The target is a glutaredoxin family protein from Glutamicibacter.

Target sequence: MSKLVTLYTKPGSCGQCTSTRRSLDGAKIPYQEIVVNPSDKQSIDELKLIAKKLGEPETMPYVMVLDLDTEDTDGWFGYRPDKIDALELEIAGMPGGQE

Starting nanobody, numbered sequentially along its chain: QVQLQESGGGLVQAGGSLRLSCTTSGFVDHIIAESWFRQAPGEEREFVGAIYFIGGSIDYADSVKGRFTISRDNAKNTFYLQMNSLKTEDTAVYYCAKLGLLRAGGDVEWRLYWGQGTQVTVSS

All structures and binding outcomes here are computed predictions, not laboratory measurements.

## Round 1: W110→N

The change W110→N, in the binder's CDR3, is predicted to be harmful. The tryptophan rests against Y62, M64 and T73 on the target's strands, whereas the asparagine variant cannot be placed reliably. A small polar amide is probably a poor substitute for a broad ring on this largely nonpolar patch. The starting nanobody remains the working design.

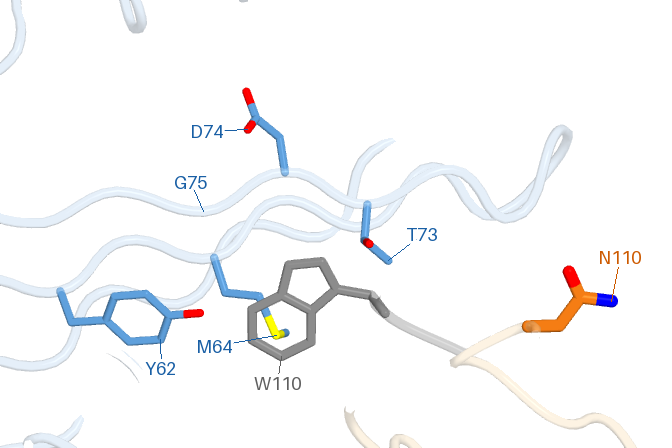
Binder change W110→N, laid onto the earlier pose, with the old side chain gray, the new one orange and target residues, including Y62, M64 and T73, blue. Throughout, dashed lines are the polar contacts of just the one model drawn; only those that persist from model to model count as bonds in the text.

## Round 2: L99→Y

Predicted affinity falls with L99→Y in CDR3, so leucine stays. It lies against target M64, and with tyrosine there is no dependable model of the complex. The longer, rigid ring may not fit the available space.

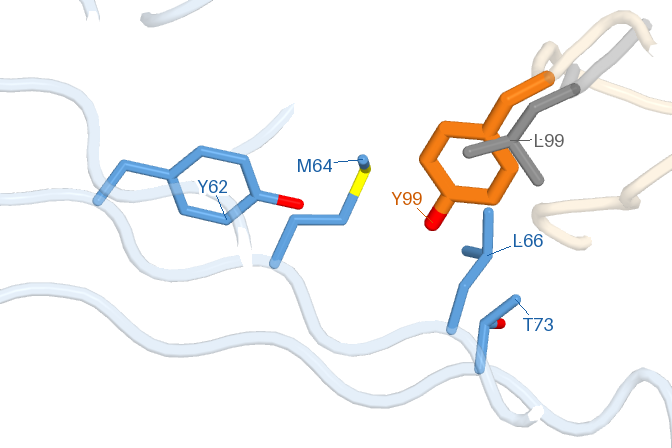
Binder change L99→Y beside target Y62, M64, L66 and T73.

## Round 3: A104→I

The calculation favors A104→I in CDR3, and the change enters the working design. Neither alanine nor the bulkier isoleucine keeps up contact with the target, so the contacts do not explain the gain.

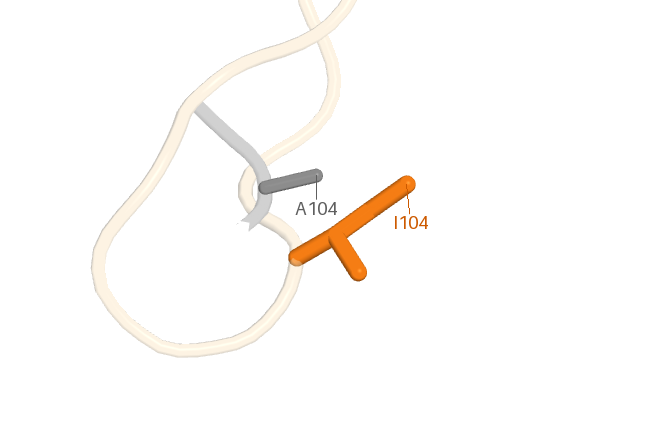
Binder change A104→I, with the old binder laid onto the new pose and no target residue near enough to draw.

## Round 4: V108→L

With V108→L in CDR3, predicted affinity rises sharply, and leucine is carried forward. Valine leans on K53 in a target helix. Leucine keeps the backbone hydrogen bond to K53 but settles against target L49, while binder L101 takes up the packing against K53. An extra carbon of reach plausibly lets the loop cover more of the helix's nonpolar surface.

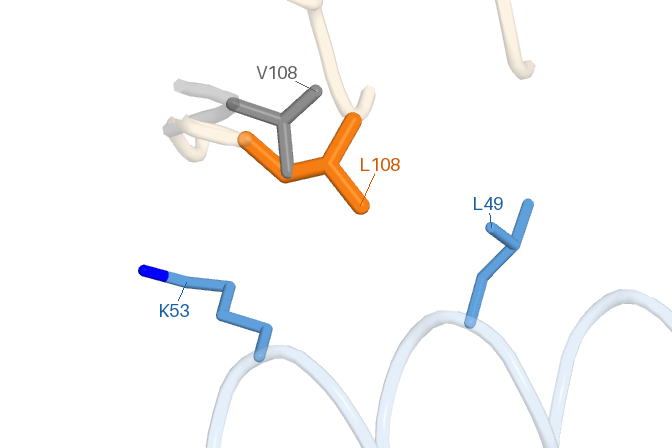
Binder change V108→L next to target L49 and K53.

## Round 5: L108→Q

At the same position, L108→Q is far inferior by the score and is dropped. Leucine meets target L49 and forms the backbone hydrogen bond to K53, but the glutamine variant has no trustworthy placement. Its polar tip probably makes a poor partner for L49.

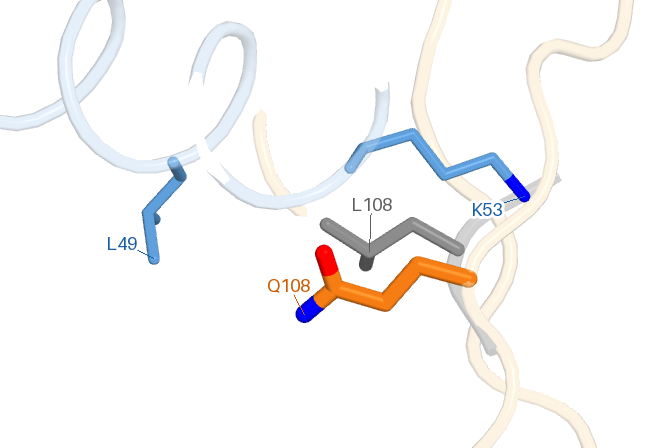
Binder change L108→Q with target L49 and K53.

## Round 6: S57→T

The CDR2 change S57→T is predicted to be harmless but no real help, so the working design keeps serine. Both residues only graze target I34, which suggests that the added methyl group finds little to do.

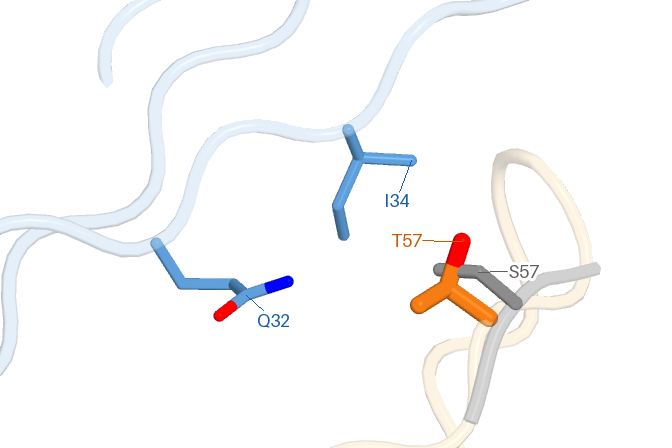
Binder change S57→T near target Q32 and I34.

## Round 7: I54→P

The predicted effect of I54→P in CDR2 is strongly negative, and isoleucine stays. It nestles against the target's strand residue Y8 and helix residues E46 and L47. With proline, the binding arrangement is uncertain. Proline reaches less far and constrains the backbone, so it may spoil both the packing and the loop's shape.

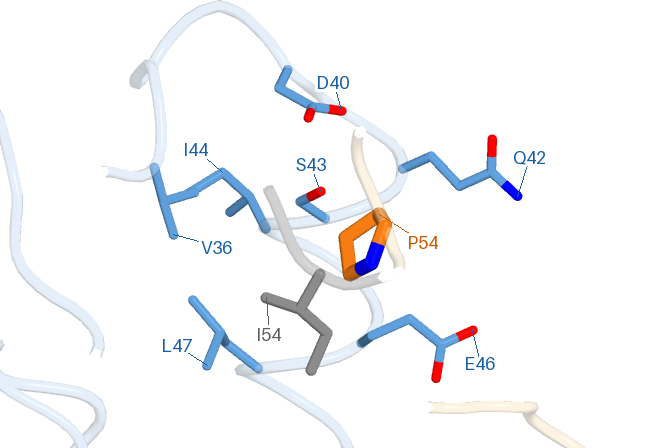
Binder change I54→P, laid onto the earlier pose, near target residues including S43, E46 and L47.

## Round 8: E109→Y

E109→Y in CDR3 is heavily disfavored by the calculation and is not kept. Glutamate and tyrosine each just brush target K53, so the contacts say little. One possibility is that a negative charge near this lysine is useful even without close contact.

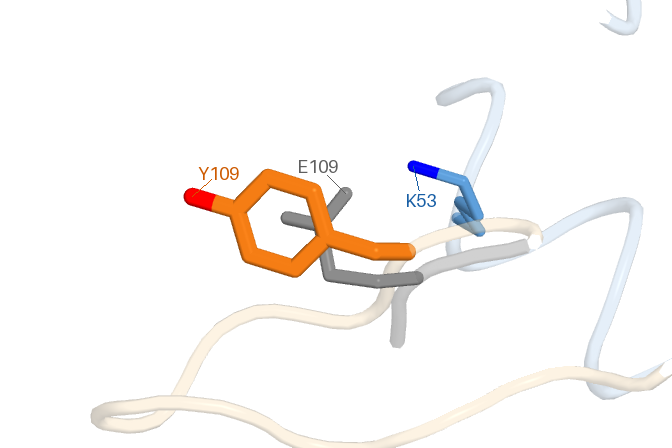
Binder change E109→Y beside target K53.

## Round 9: I58→T

Predicted affinity falls steeply with I58→T in CDR2, leaving the working design as it is. Neither residue steadily touches the target, and neighboring binder D59 gains contact with target Q32, so the contacts leave the loss unexplained. Isoleucine might support the nanobody's own structure.

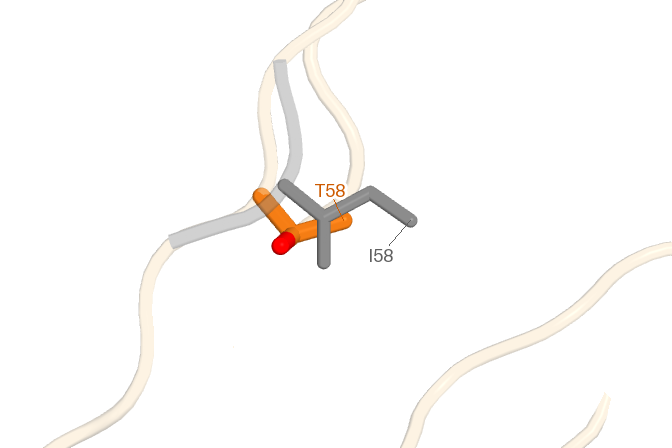
Binder change I58→T, with no target residue close enough to show.

## Round 10: I54→V

The CDR2 change I54→V is predicted to be very harmful and is set aside. Isoleucine reaches target Y8, E46 and L47, while the valine variant yields no convincing complex. Since valine is also nonpolar and branched, just one carbon smaller, reach seems to matter here.

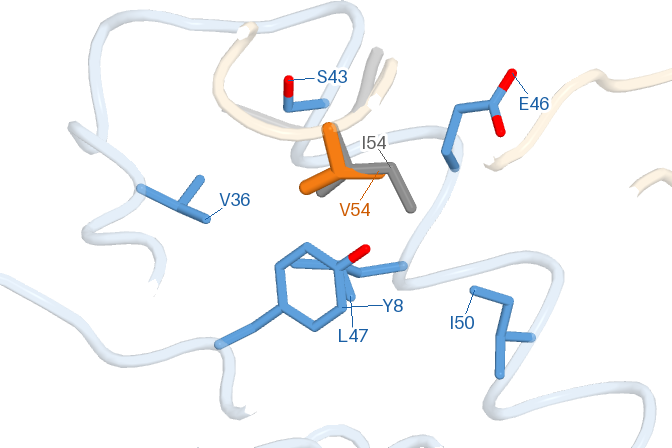
Binder change I54→V among target residues including Y8, E46 and L47.

## Round 11: L112→R

By the score, L112→R in CDR3 is far inferior to the working design, which retains leucine. Both side chains lie against target L66 and E71. However, binder W114 leaves target L68 to pack against E71, and binder D59 picks up target Q32. Arginine might seem a match for the acidic E71, but no salt bridge appears, and its charge may sit badly beside L66.

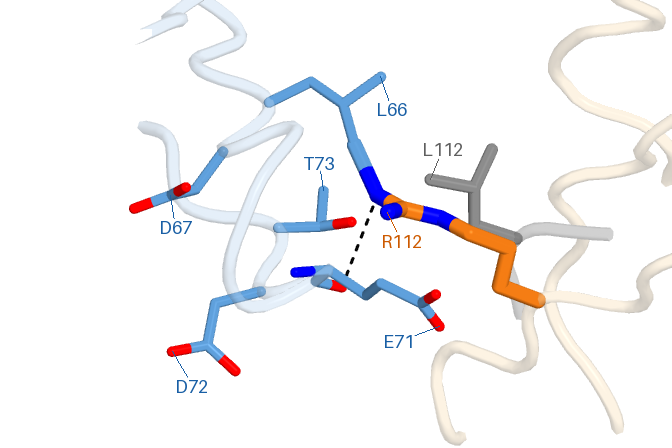
Binder change L112→R near target residues including L66 and E71.

## Round 12: L108→W

L108→W in CDR3 has a negative predicted effect, so leucine stays. Tryptophan lies against target K53, giving up the L49 contact and the backbone hydrogen bond. Binder H30 gains packing and a hydrogen bond with K53, and binder R45 forms a salt bridge to target E71, which binder L112 no longer touches. The large ring appears to shift the interface, at a cost the new contacts do not repay.

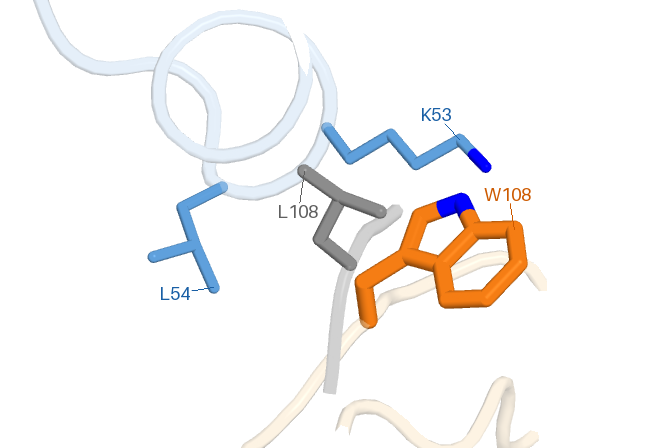
Binder change L108→W by target K53 and L54, with the old binder laid onto the new pose.

## Round 13: L112→Y

The calculation strongly disfavors L112→Y in CDR3, and it is discarded. Tyrosine keeps leucine's contact with target L66 but loses E71, while binder I54 gains target S43. Together with the arginine result, this suggests that position 112 suits a compact nonpolar side chain.

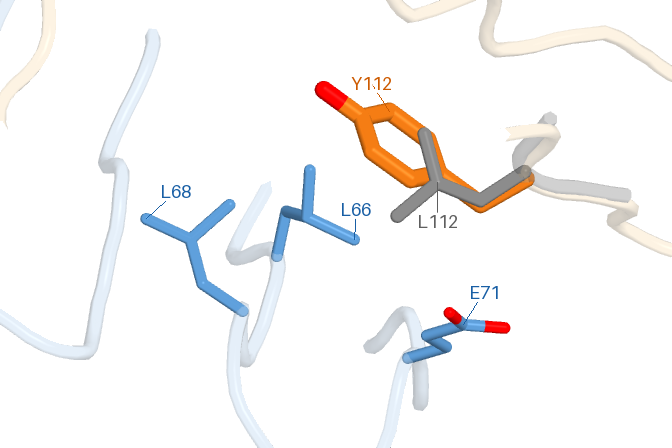
Binder change L112→Y with target L66, L68 and E71.

## Round 14: I54→L

With I54→L in CDR2, predicted affinity falls, and isoleucine is retained. Leucine still meets target Y8 and L47 but trades E46 for S43 and Y62. Elsewhere, binder H30 loses target L49 and binder L101 loses target K53. The penalty is milder than for valine or proline, suggesting that size matters and that the branching pattern does too.

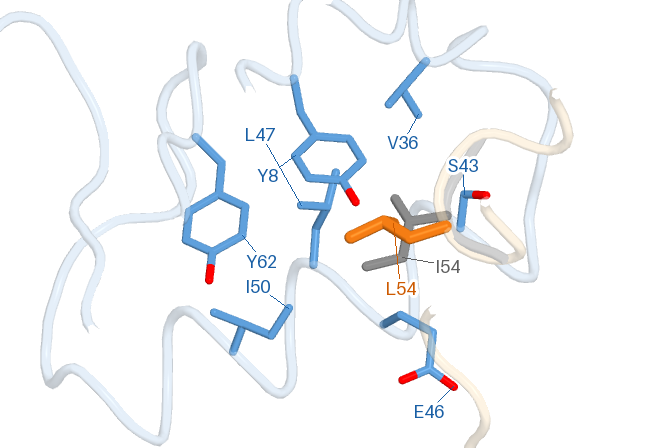
Binder change I54→L among target residues including Y8, S43, E46, L47 and Y62.

## Round 15: S57→R

Predicted affinity is essentially unchanged by S57→R in CDR2, so serine remains. Arginine rests against target I34, which serine only skims. As threonine is also neutral, this position seems tolerant, and closer contact need not bring a benefit.

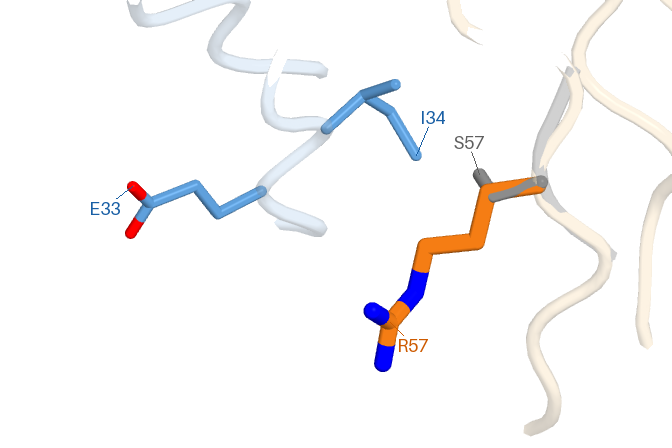
Binder change S57→R beside target E33 and I34.

## Round 16: L101→V

The CDR3 change L101→V has a large negative predicted effect and is not adopted. Leucine has lain against target K53 since round 4, whereas the valine variant cannot be positioned with any certainty. Valine may be too short to reach the lysine's hydrocarbon stem.

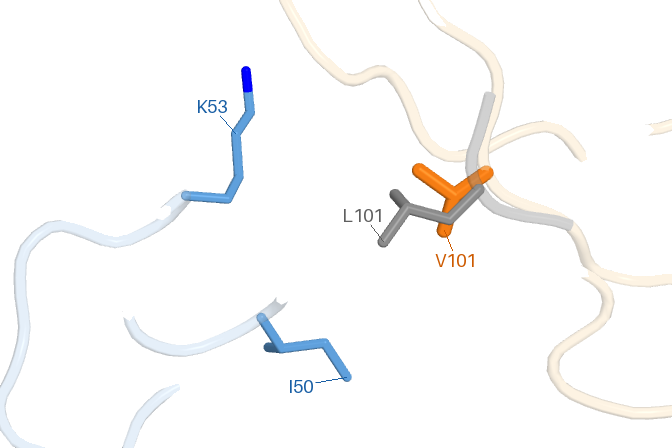
Binder change L101→V near target I50 and K53.

## Round 17: A33→I

A33→I in CDR1 is predicted to be helpful and joins the working design. Alanine has no lasting target contact, while isoleucine lightly touches L4, T6, Y8 and M64 on the target's strands. In the binder's framework, R45 gains a backbone-to-backbone hydrogen bond with target M1 and a salt bridge with target D69, and F47 also meets M1. Binder H30 loses target L49. The gain may come from filling a gap, from the adjusted framework contacts, or from both.

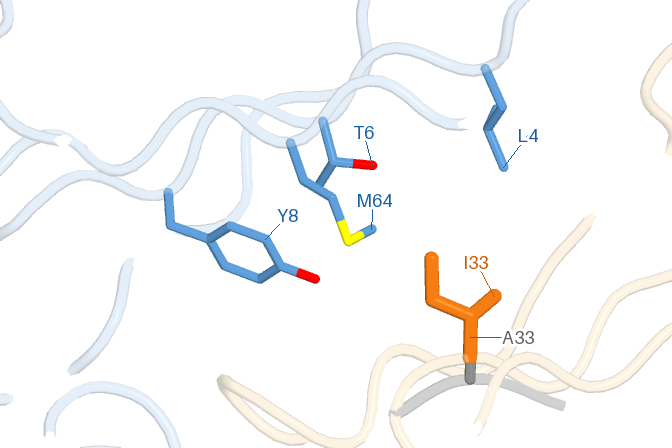
Binder change A33→I facing target L4, T6, Y8 and M64.

## What the predictions favor

The best design of the series carries A33→I, A104→I and V108→L. It is far superior to the start by the score, and its interface is predicted with confidence.

Final sequence: QVQLQESGGGLVQAGGSLRLSCTTSGFVDHIIIESWFRQAPGEEREFVGAIYFIGGSIDYADSVKGRFTISRDNAKNTFYLQMNSLKTEDTAVYYCAKLGLLRIGGDLEWRLYWGQGTQVTVSS

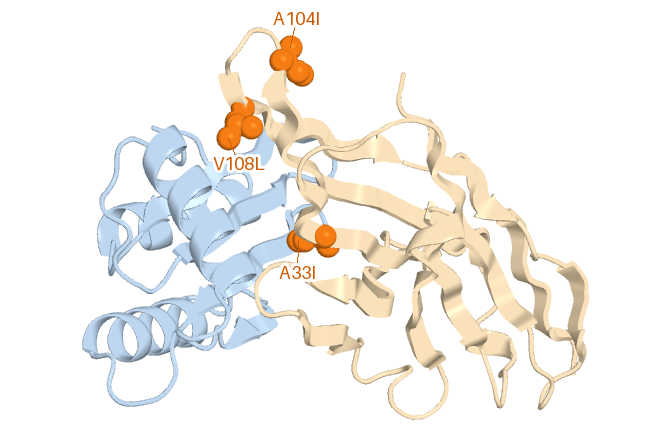
The final complex, with the target pale blue, the binder pale orange and side chains that differ from the start as orange spheres.

Against this target, the predictions favor closely fitted nonpolar side chains on two surfaces. On the helical side, they prefer binder I54 against target E46, L47 and nearby Y8, binder L108 against target L49, and binder L101 against target K53. That lysine also takes a backbone hydrogen bond from L108 and, in the final model, a salt bridge from binder E109, which argues for keeping the acid.

Across the strands, they favor the large ring of binder W110 over target M64 and T73, also reaching helix residue I50, with binder L99 on target M64 and L66 and binder L112 on target L66 and E71. Isoleucine is preferred to alanine at binder positions 33 and 104, and to threonine at 58, although direct contacts explain neither 104 nor 58. Binder Y52 and the framework residues around target M1, L68 and D69 extend the modelled interface but are not varied.

The calculation disfavors polar amides at binder positions 108 and 110, bulkier replacements for the leucines at 99, 108 and 112, and shorter side chains at 54, 101 and 108. Position 57 accepts both alternatives tried, but at the closely packed positions, a single carbon or a shifted branch can be enough to lower predicted affinity.